The starting design was a 92-residue minibinder directed against a RAMA domain-containing protein from Actinomycetes. All structures and binding effects described here were calculated, and none was measured.

Target sequence: MRRIEIDDDVYAELERHVQGFERPNDVLRRLLLKVDTRPPRIDGVSGRRGKLMPLIEAGLIKPGEKLQHEQTRKGNVYEATVATSGEIVTVKGTYQAPSPALAALVGSQIDGWANWLHAPSGKTLRQLRLKLEQ

Starting binder: HTVTINVLGVTVTLDENMSKKDMIYKAQKGMDKIIKALGGDLNDDEDWDIFDEHMDKIHTVAEDEGLSNSEKADAIINIFKDFTITMIKAKQ

This is the structural model for those sequences.
């Protein structure tokens, strides 16, 4: 983490742009890098029963296992971790469901069930969910 | 066979010559445009559940080997209509 010195007027202007519980760096990232880092508006996202819990209970995935989404053309690899609650942990936050987790990383609406790859099995979350329904 | 819908300024066109991958992609893009037309964000769990449920239905139809491509196009357009109606009600 690098440090910068700013005067009171600059700091006051930065505070005017704060949304929710953003820290100064989150505001700067949102304004300068155009990355939406706003937390979900739903209280208690963390600590709720995550949508992956049925897969954990069936033994198809385990807490601590990695999820990946690769944009091969751009060389981007997005990662997440399965939480014990069945939630998805990313660098942008913890999400109850696969699609909001992936959309936050990619920056556009995307089907997380079809696009999150479970690294240990090599299957998408949708493929694993279909096995659960068999 | 070609089927087109226009709603909220969003046009989705599917035809029987499209691959299932192309039909899914076009429907997802249409749903994204509907979300944007209705205010731009899926911010709560219910809105994301609506998105995921309709995407799952679209995949199920596209993967159903018992349906012709013409039947797939019609069914996916109807799923898109249902998504749009559901989102309008959710945003009221």
């Amino acid at each position: 983490m690098r440090r910068i010195e700013i005067d009171d007027d600059v700091y006051a202007e930065l505070e005017r742009h704060v949304q929710g519980f953003e820290r100064p760096n989150d505001v700067l990232r949102r304004l300068l890098l155009k990355v939406d880092t706003r937390p979900p508006r739903i209280d208690g996202v963390s600590g709720r029963r995550g949508k992956l819990m049925p897969l954990i209970e069936a033994g198809l995935i385990k807490p601590g296992e990695k999820l990946q989404h690769e944009q091969t053309r751009k060389g981007n690899v997005y990662e997440a971790t399965v939480a014990t609650s069945g939630e998805i942990v990313t660098v942008k936050g913890t999400y109850q469901a696969p699609s909001p987790a992936l959309a936050a990383l990619v920056g556009s609406q995307i089907d997380g069930w079809a696009n999150w790859l479970h690294a240990p099995s090599g299957k998408t979350l949708r493929q694993l969910r279909l096995k659960l329904e068999q | 066979h070609t089927v087109t819908i226009n709603v909220l300024g969003v046009t989705v066109t599917l035809d029987e010559n499209m691959s299932k991958k192309d039909m899914i992609y076009k429907a997802q893009k249409g749903m994204d445009k509907i979300i944007k037309a209705l205010g731009g964000d899926l911010n709560d769990d219910e809105d994301w559940d609506i998105f995921d449920e309709h995407m799952d239905k679209i995949h199920t139809v596209a993967e159903d080997e018992g349906l012709s491509n013409s039947e797939k196009a019609d069914a996916i357009i109807n799923i898109f209509k249902d998504f749009t109606i559901t989102m309008i009600k959710a945003k009221q």

The binder lay against the target mainly through its second helix. Near the start of that helix, Asp45 and Asp49 formed salt bridges with the target's Arg48 and Lys51, and Trp48 rested on the target's Ser99, Pro100, Ala103 and Gln109. Farther along, Phe51, Asp52, Met55 and His59 met the target around Ile110 and Asp111, while Asp56 and Glu63 paired with target arginines. The binder's first helix and the following loop closed around the target's Gln109.

Each variant was compared with its parent, the best design up to that point.

## Variant 1: positions 45 and 59

With Asp45 changed to Val and His59 to Thr, recognition of the target was predicted to deteriorate sharply. No reliable binding arrangement emerged. In the parent, Asp45 paired with the target's Arg48, while His59 hydrogen-bonded to the target's Asp111 and lay against Ala114 and Arg126. Valine has no charge and threonine has a shorter reach than histidine, so either replacement could have contributed.

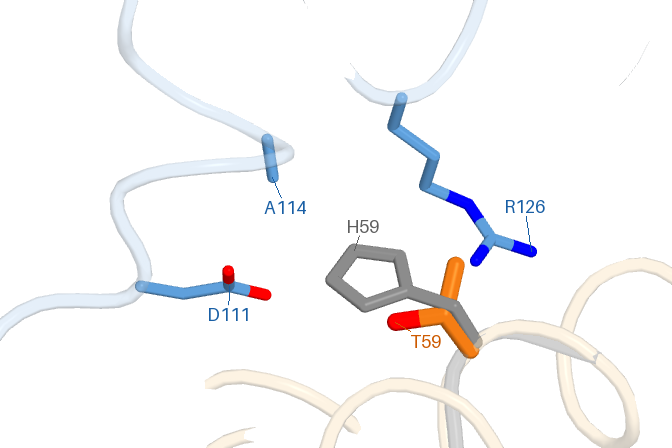
His59 to Thr, overlaid on the parent's pose, with the old side chain gray, the new one orange and the target's Asp111, Ala114 and Arg126 blue. These views use one predicted model apiece and draw its polar contacts as dashes; the discussion ignores those that don't recur across predictions.

## Variant 2: positions 28, 42, 51 and 59

For Gln28 to Val, Leu42 to Gln, Phe51 to Ile and His59 to Asp, the computed verdict was much worse, and the binder could not be placed with confidence. Gln28 had only grazed the target, but Leu42 and Phe51 had covered the target's Gln109 and Ile110, respectively. An aspartate at 59 would also face the negative charge of the target's Asp111. Repulsion and poorer packing were both plausible causes.

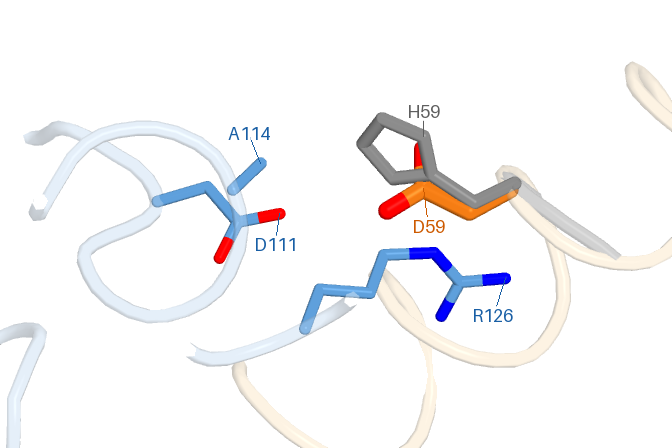
His59 to Asp, overlaid on the parent's pose, beside the target's Asp111, Ala114 and Arg126.

## Variant 3: position 32

Against the parent, Asp32 to Glu was predicted to bind far more weakly. Asp32 had rested against the target's Gln109, whereas the variant found no dependable position. Glutamate keeps the charge and adds only a methylene group, which suggested that side-chain length mattered here.

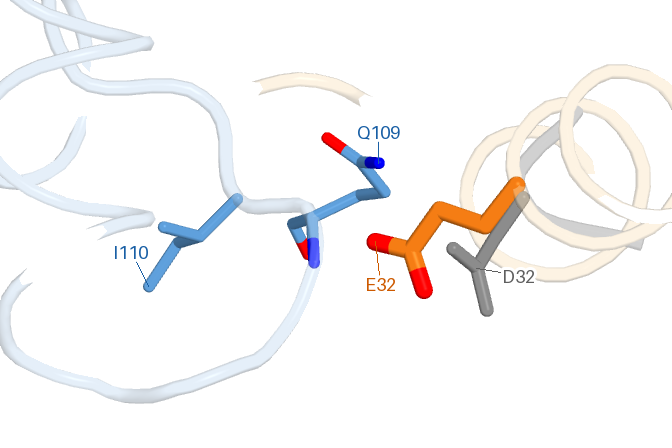
Asp32 to Glu, overlaid on the parent's pose, near the target's Gln109 and Ile110.

## Variant 4: positions 41 and 45

The modelled consequence of Asp41 to Ser and Asp45 to Val was roughly preserved binding, and the parent was retained. Loop residue 41 went from no persistent contact to brushing the target's Gln109. Val45 gave up the salt bridge to the target's Arg48 and only skimmed Gln96. That bridge was therefore dispensable in this setting, which cast suspicion on Thr59 in variant 1 without isolating it.

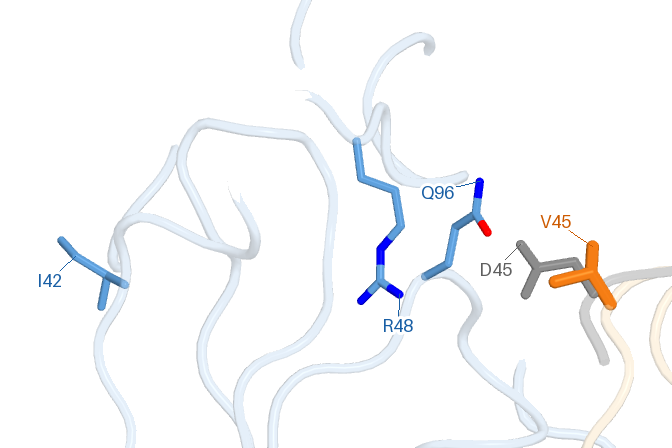
Asp45 to Val, with the target's Ile42, Arg48 and Gln96.

## Variant 5: positions 37 and 43

With Ala37 changed to Leu and Asn43 to Gln, recognition was predicted to improve, and this variant became the parent. Neither position, one in the first helix and the other in the following loop, touched the target consistently before or after. The contacts thus did not explain the gain, although an effect on the binder's own shape was possible.

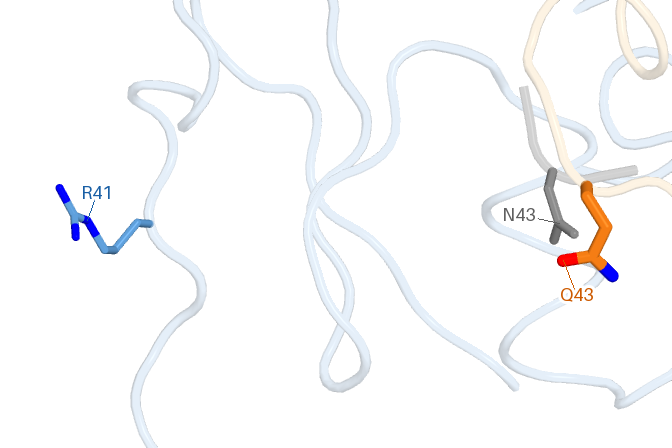
Asn43 to Gln, with the target's Arg41.

## Variant 6: positions 42, 45, 56 and 63

Leu42 to Asn, Asp45 to Glu, Asp56 to Leu and Glu63 to Gln together drew a much worse prediction, with no well-defined complex. Asp56 had paired with the target's Arg126 and Arg129, and Glu63 with Arg126. Neutralizing both probably left this basic patch poorly matched. However, the variant also altered the residues that lay on the target's Gln109 and paired with its Arg48, so the cause remained uncertain.

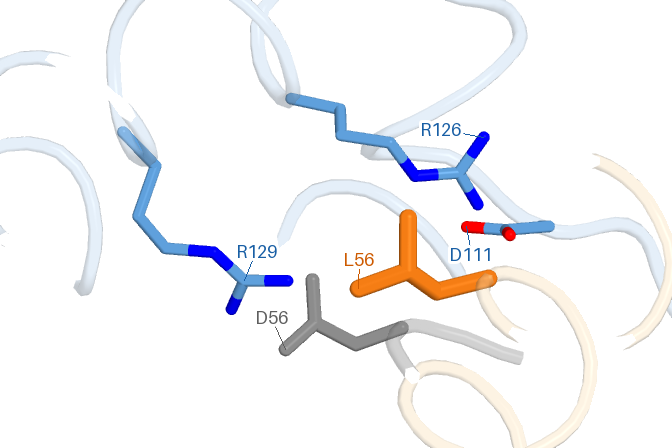
Asp56 to Leu, with the target's Asp111, Arg126 and Arg129.

## Variant 7: position 45

Compared with the parent, Asp45 to Asn gave far weaker predicted binding. The salt bridge to the target's Arg48 gave way to a hydrogen bond with Gln96. Elsewhere, the binder's Phe51 gained contact with the target's Gln109, and its Thr60 lost a hydrogen bond to the target's Arg126. Loss of charge alone was an inadequate explanation, since valine had been tolerated in variant 4. The new hydrogen bond may have shifted the helix unfavorably.

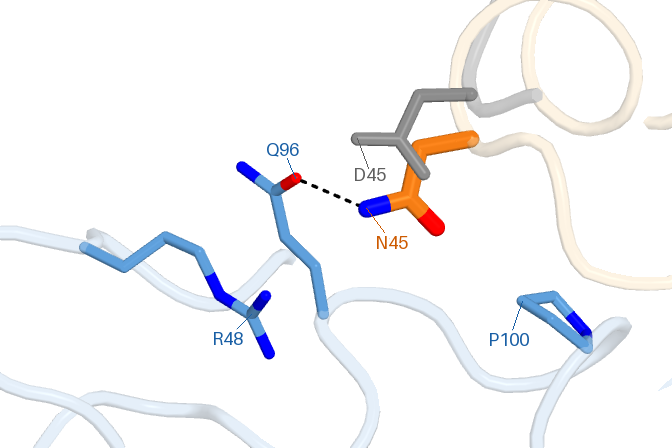
Asp45 to Asn, with the target's Arg48, Gln96 and Pro100.

## Variant 8: positions 48 and 59

The expected consequence of Trp48 to His and His59 to Gln was greatly weakened binding, and the model settled on no convincing complex. The broad indole ring of Trp48 had covered the target's Ser99, Pro100 and Ala103, a surface that the smaller, more polar histidine would probably cover poorly. Glutamine at 59 might also have disturbed the hydrogen bond to the target's Asp111.

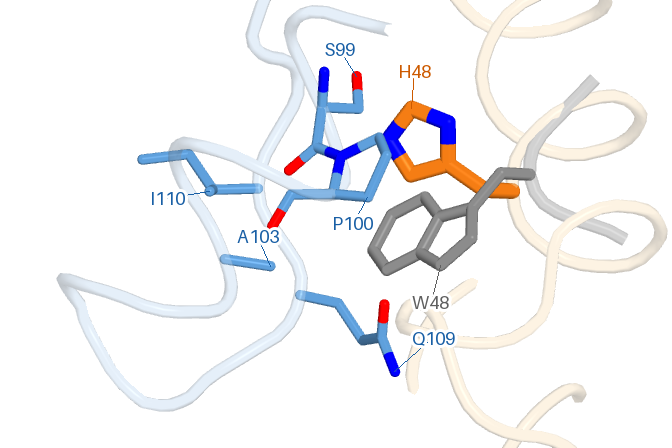
Trp48 to His, overlaid on the parent's pose, against the target's Ser99, Pro100, Ala103, Gln109 and Ile110.

## Variant 9: positions 32, 45, 55 and 63

With Asp32 changed to Arg, Asp45 to Ala, Met55 to Ile and Glu63 to Phe, predicted recognition deteriorated severely, leaving the binder's placement unresolved. The replacements removed the acids that had paired with the target's Arg48 and Arg126, and put a branched side chain where flexible methionine had lain on the target's Asp111. Asp32 only grazed the target's Gln109 in this parent, but arginine is longer still than the glutamate of variant 3. No single cause could be assigned.

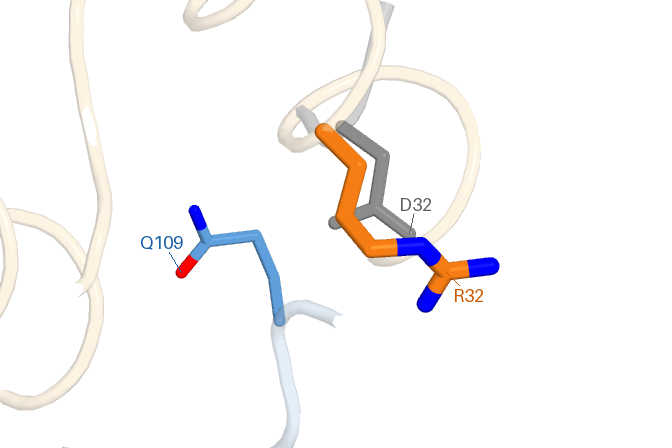
Asp32 to Arg, overlaid on the parent's pose, near the target's Gln109.

## Variant 10: positions 15, 28, 45 and 59

For Asp15 to Ser, Gln28 to Glu, Asp45 to Glu and His59 to Asn, the computed verdict was better, and all were carried into the next parent. Position 15, in a strand, stayed out of contact. Where Gln28 had only brushed the target, Glu28 lay against its Ile110 and hydrogen-bonded to the backbone of Asp111. Glu45 formed a salt bridge with the target's Lys51 in place of Arg48. Asn59 kept the hydrogen bond to the target's Asp111 and the contact with Arg126, but no longer touched Ala114.

The binder also closed in on the target's Gln109: Asp32 bonded to its backbone, and Asp41 and Phe51 settled against it. A closer fit along this target loop may have accounted for the gain, though this variant could not apportion credit.

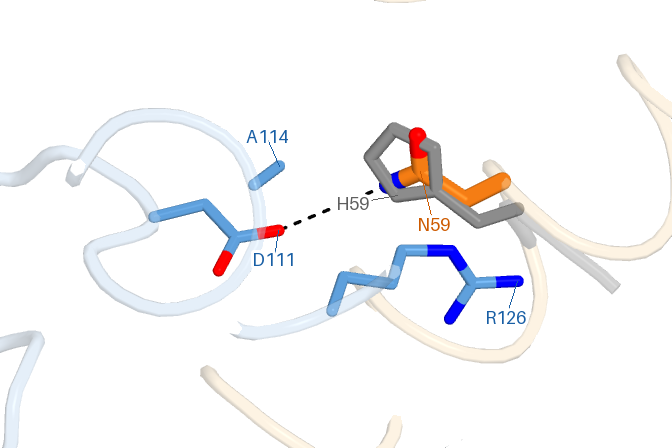
His59 to Asn, with the target's Asp111, Ala114 and Arg126.

## Variant 11: position 41

Asp41 to Glu was predicted to be about equivalent to the parent and was not adopted. The longer side chain barely reached the target's Gln109, against which aspartate had rested, while the binder's Phe51 picked up contact with the target's Ser99. As in variant 4, this loop position appeared tolerant.

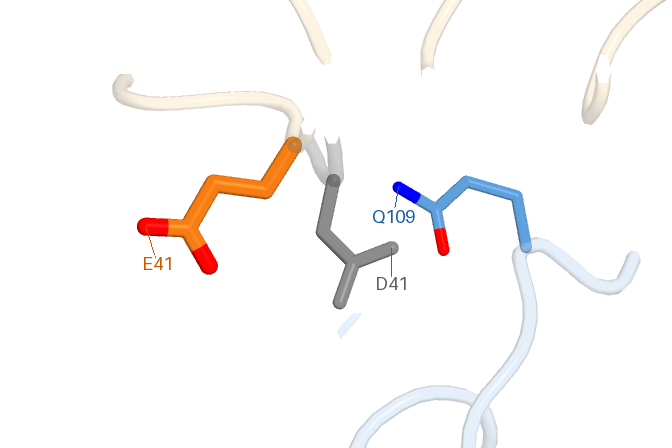
Asp41 to Glu, beside the target's Gln109.

## Variant 12: positions 52 and 56

The modelled consequence of Asp52 to Tyr and Asp56 to Pro was much weaker binding, without a credible bound position. Asp52 had sat close to the like charge of the target's Asp111, but it had also hydrogen-bonded to the target's Ser99. Any relief from repulsion was probably outweighed by the bulk of tyrosine, by the lost salt bridges from Asp56 to the target's Arg126 and Arg129, or by proline distorting the helix.

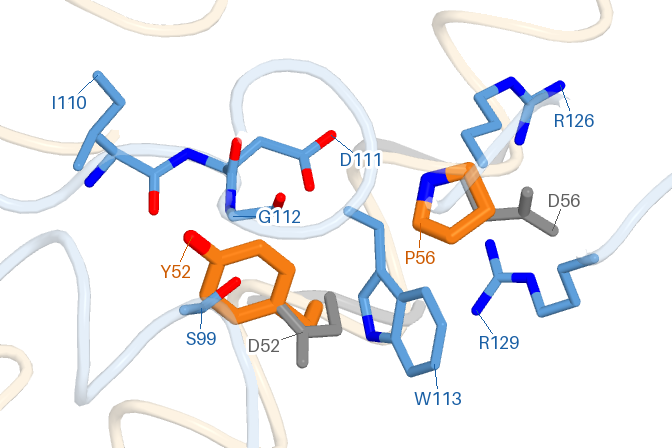
Asp52 to Tyr and Asp56 to Pro, overlaid on the parent's pose, near the target's Ser99, Asp111, Trp113, Arg126 and Arg129.

## Variant 13: position 83

With Phe83 changed to Met, recognition was predicted to improve, and the variant became the parent. Neither side chain, in the third helix, made lasting contact with the target. The binder's Asp32 nevertheless gained contact with the target's Ser108 and a hydrogen bond to the side chain of Gln109. The more flexible methionine may have let the binder's helices settle differently, improving the interface indirectly.

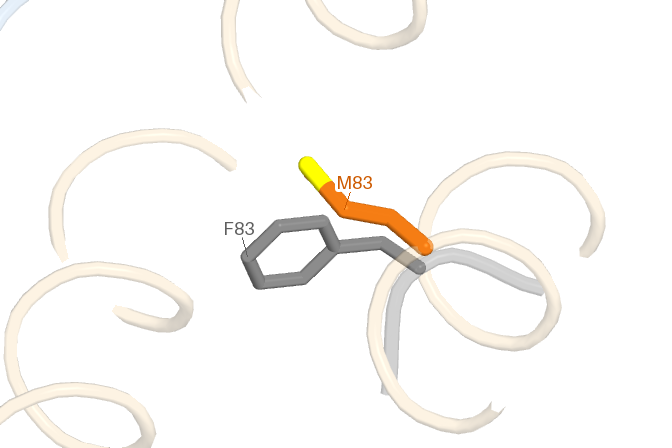
Phe83 to Met, with no target residue near enough to be drawn.

## Variant 14: position 28

For Glu28 to Gln, which restored the original residue, the prediction was far worse. Glutamine kept both the contact with the target's Ile110 and the hydrogen bond to the Asp111 backbone. The losses appeared elsewhere, as the binder's Asp32 and Asp41 gave up hydrogen bonds to the target's Gln109 and Asp41 ceased to rest on it. A carboxylate accepts hydrogen bonds more strongly than an amide and may have anchored the first helix better. This variant isolated the value of Glu28 in this parent.

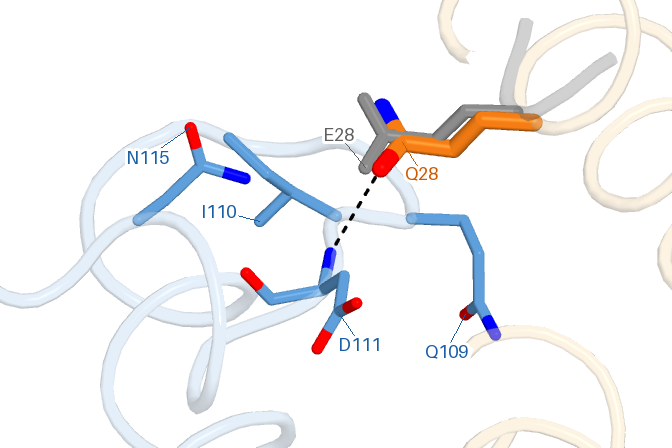
Glu28 to Gln, with the target's Gln109, Ile110, Asp111 and Asn115.

## Variant 15: positions 32, 51, 55 and 63

Relative to the parent, Asp32 to Glu, Phe51 to Tyr, Met55 to Tyr and Glu63 to Asn gave far weaker computed binding and no trustworthy complex. Asp32, Phe51 and Met55 had fitted along the target loop from Ser108 to Asp111, and enlarging them all may have crowded it. The salt bridge from Glu63 to the target's Arg126 was also removed. Glu32 was a reasonable suspect, having been predicted harmful on its own in variant 3.

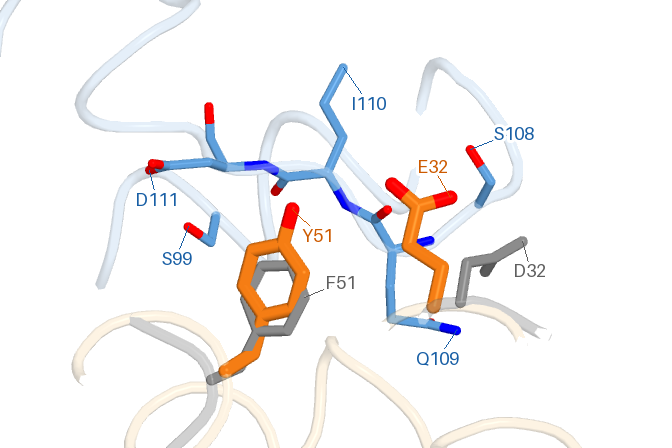
Phe51 to Tyr and Asp32 to Glu, overlaid on the parent's pose, near the target's Ser99, Ser108, Gln109, Ile110 and Asp111.

## Variant 16: position 45

The expected consequence of Glu45 to Tyr was greatly weakened binding, with the binder's location left uncertain. Tyrosine could not reproduce the salt bridge to the target's Lys51. Because the small, uncharged valine had been tolerated in an earlier setting, the bulk of the ring may have mattered as well as the missing charge.

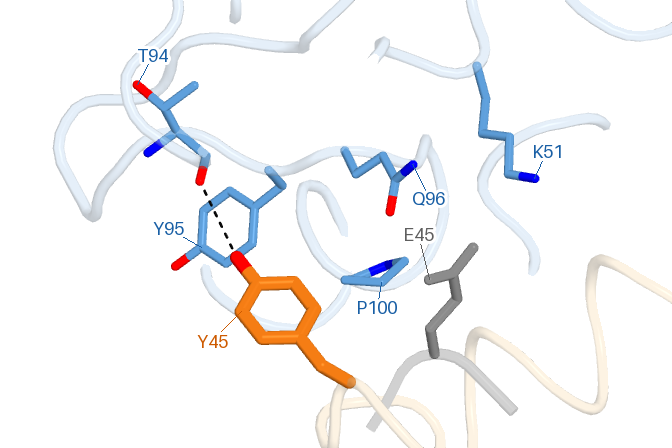
Glu45 to Tyr, with the target's Lys51, Thr94, Tyr95, Gln96 and Pro100.

## Variant 17: positions 51 and 63

With Phe51 changed to Pro and Glu63 to Ser, recognition was predicted to deteriorate greatly, and no reliable arrangement was found. Phe51 had covered the target's Gln109, Ile110 and Asp111. Proline would withdraw that aromatic surface and probably bend the helix, while serine could not replace the salt bridge to the target's Arg126. These effects could not be separated.

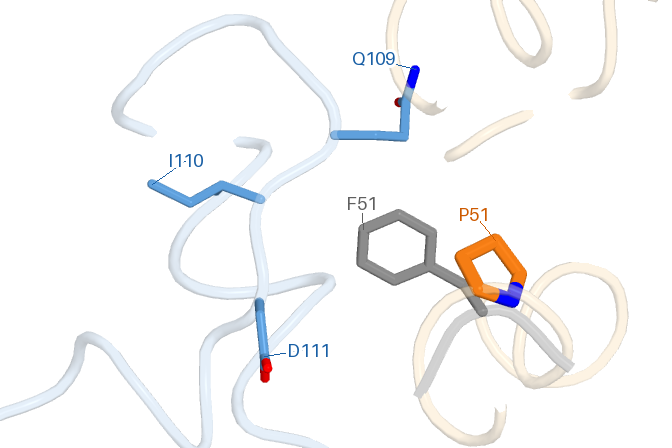
Phe51 to Pro, overlaid on the parent's pose, beside the target's Gln109, Ile110 and Asp111.

## The resulting design

Variant 13 was the best design overall. It combined Asp15 to Ser, Gln28 to Glu, Ala37 to Leu, Asn43 to Gln, Asp45 to Glu, His59 to Asn and Phe83 to Met. It was predicted to bind far better than the starting design, through a confidently modelled interface.

Final binder: HTVTINVLGVTVTLSENMSKKDMIYKAEKGMDKIIKLLGGDLQDEEDWDIFDEHMDKINTVAEDEGLSNSEKADAIINIFKDMTITMIKAKQ

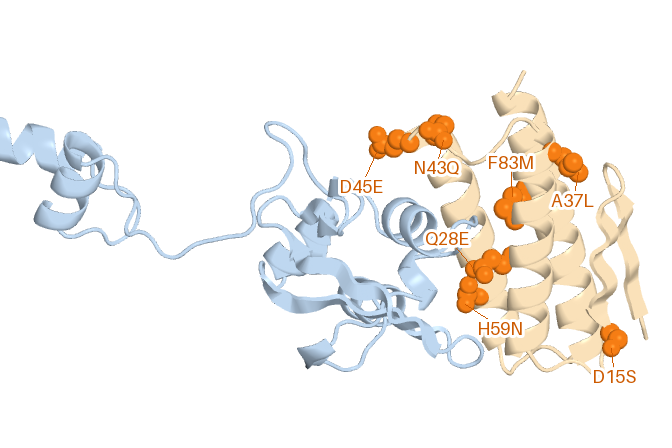
The whole final complex, with the target pale blue, the binder pale orange and the side chains that differ from the start as orange spheres.

## What the target asks of a binder

The predictions favored a close fit along the target loop from Gly107 to Asp111. The clearest requirements on the binder were a carboxylate at 28, bonded to the target's Asp111 backbone, and a short aspartate at 32, beside the target's Gln109. The binder's Ile35, Leu42, Trp48, Phe51 and Met55 supplied nonpolar packing on this loop, with Trp48 also covering the target's Pro100 and Ala103. Asp52 and Asn59 provided compact hydrogen-bonding partners for the target's Ser99 and Asp111, respectively.

The favored design also met the target's basic residues with acids: Glu45 and Asp49 for Lys51, Asp56 for Arg126 and Arg129, and Glu63 for Arg126. Support for individual residues among these packing, bonding and acidic groups came mostly from modelled contacts and combined replacements. Position 41 was tolerant, and methionine was preferred to phenylalanine at 83, away from the interface.

The predictions argued directly against glutamine at 28, glutamate at 32, and asparagine or tyrosine at 45. Less directly, they argued against shrinking Trp48, placing an acid at 59, removing the acids facing the target's arginines, or putting proline into the second helix.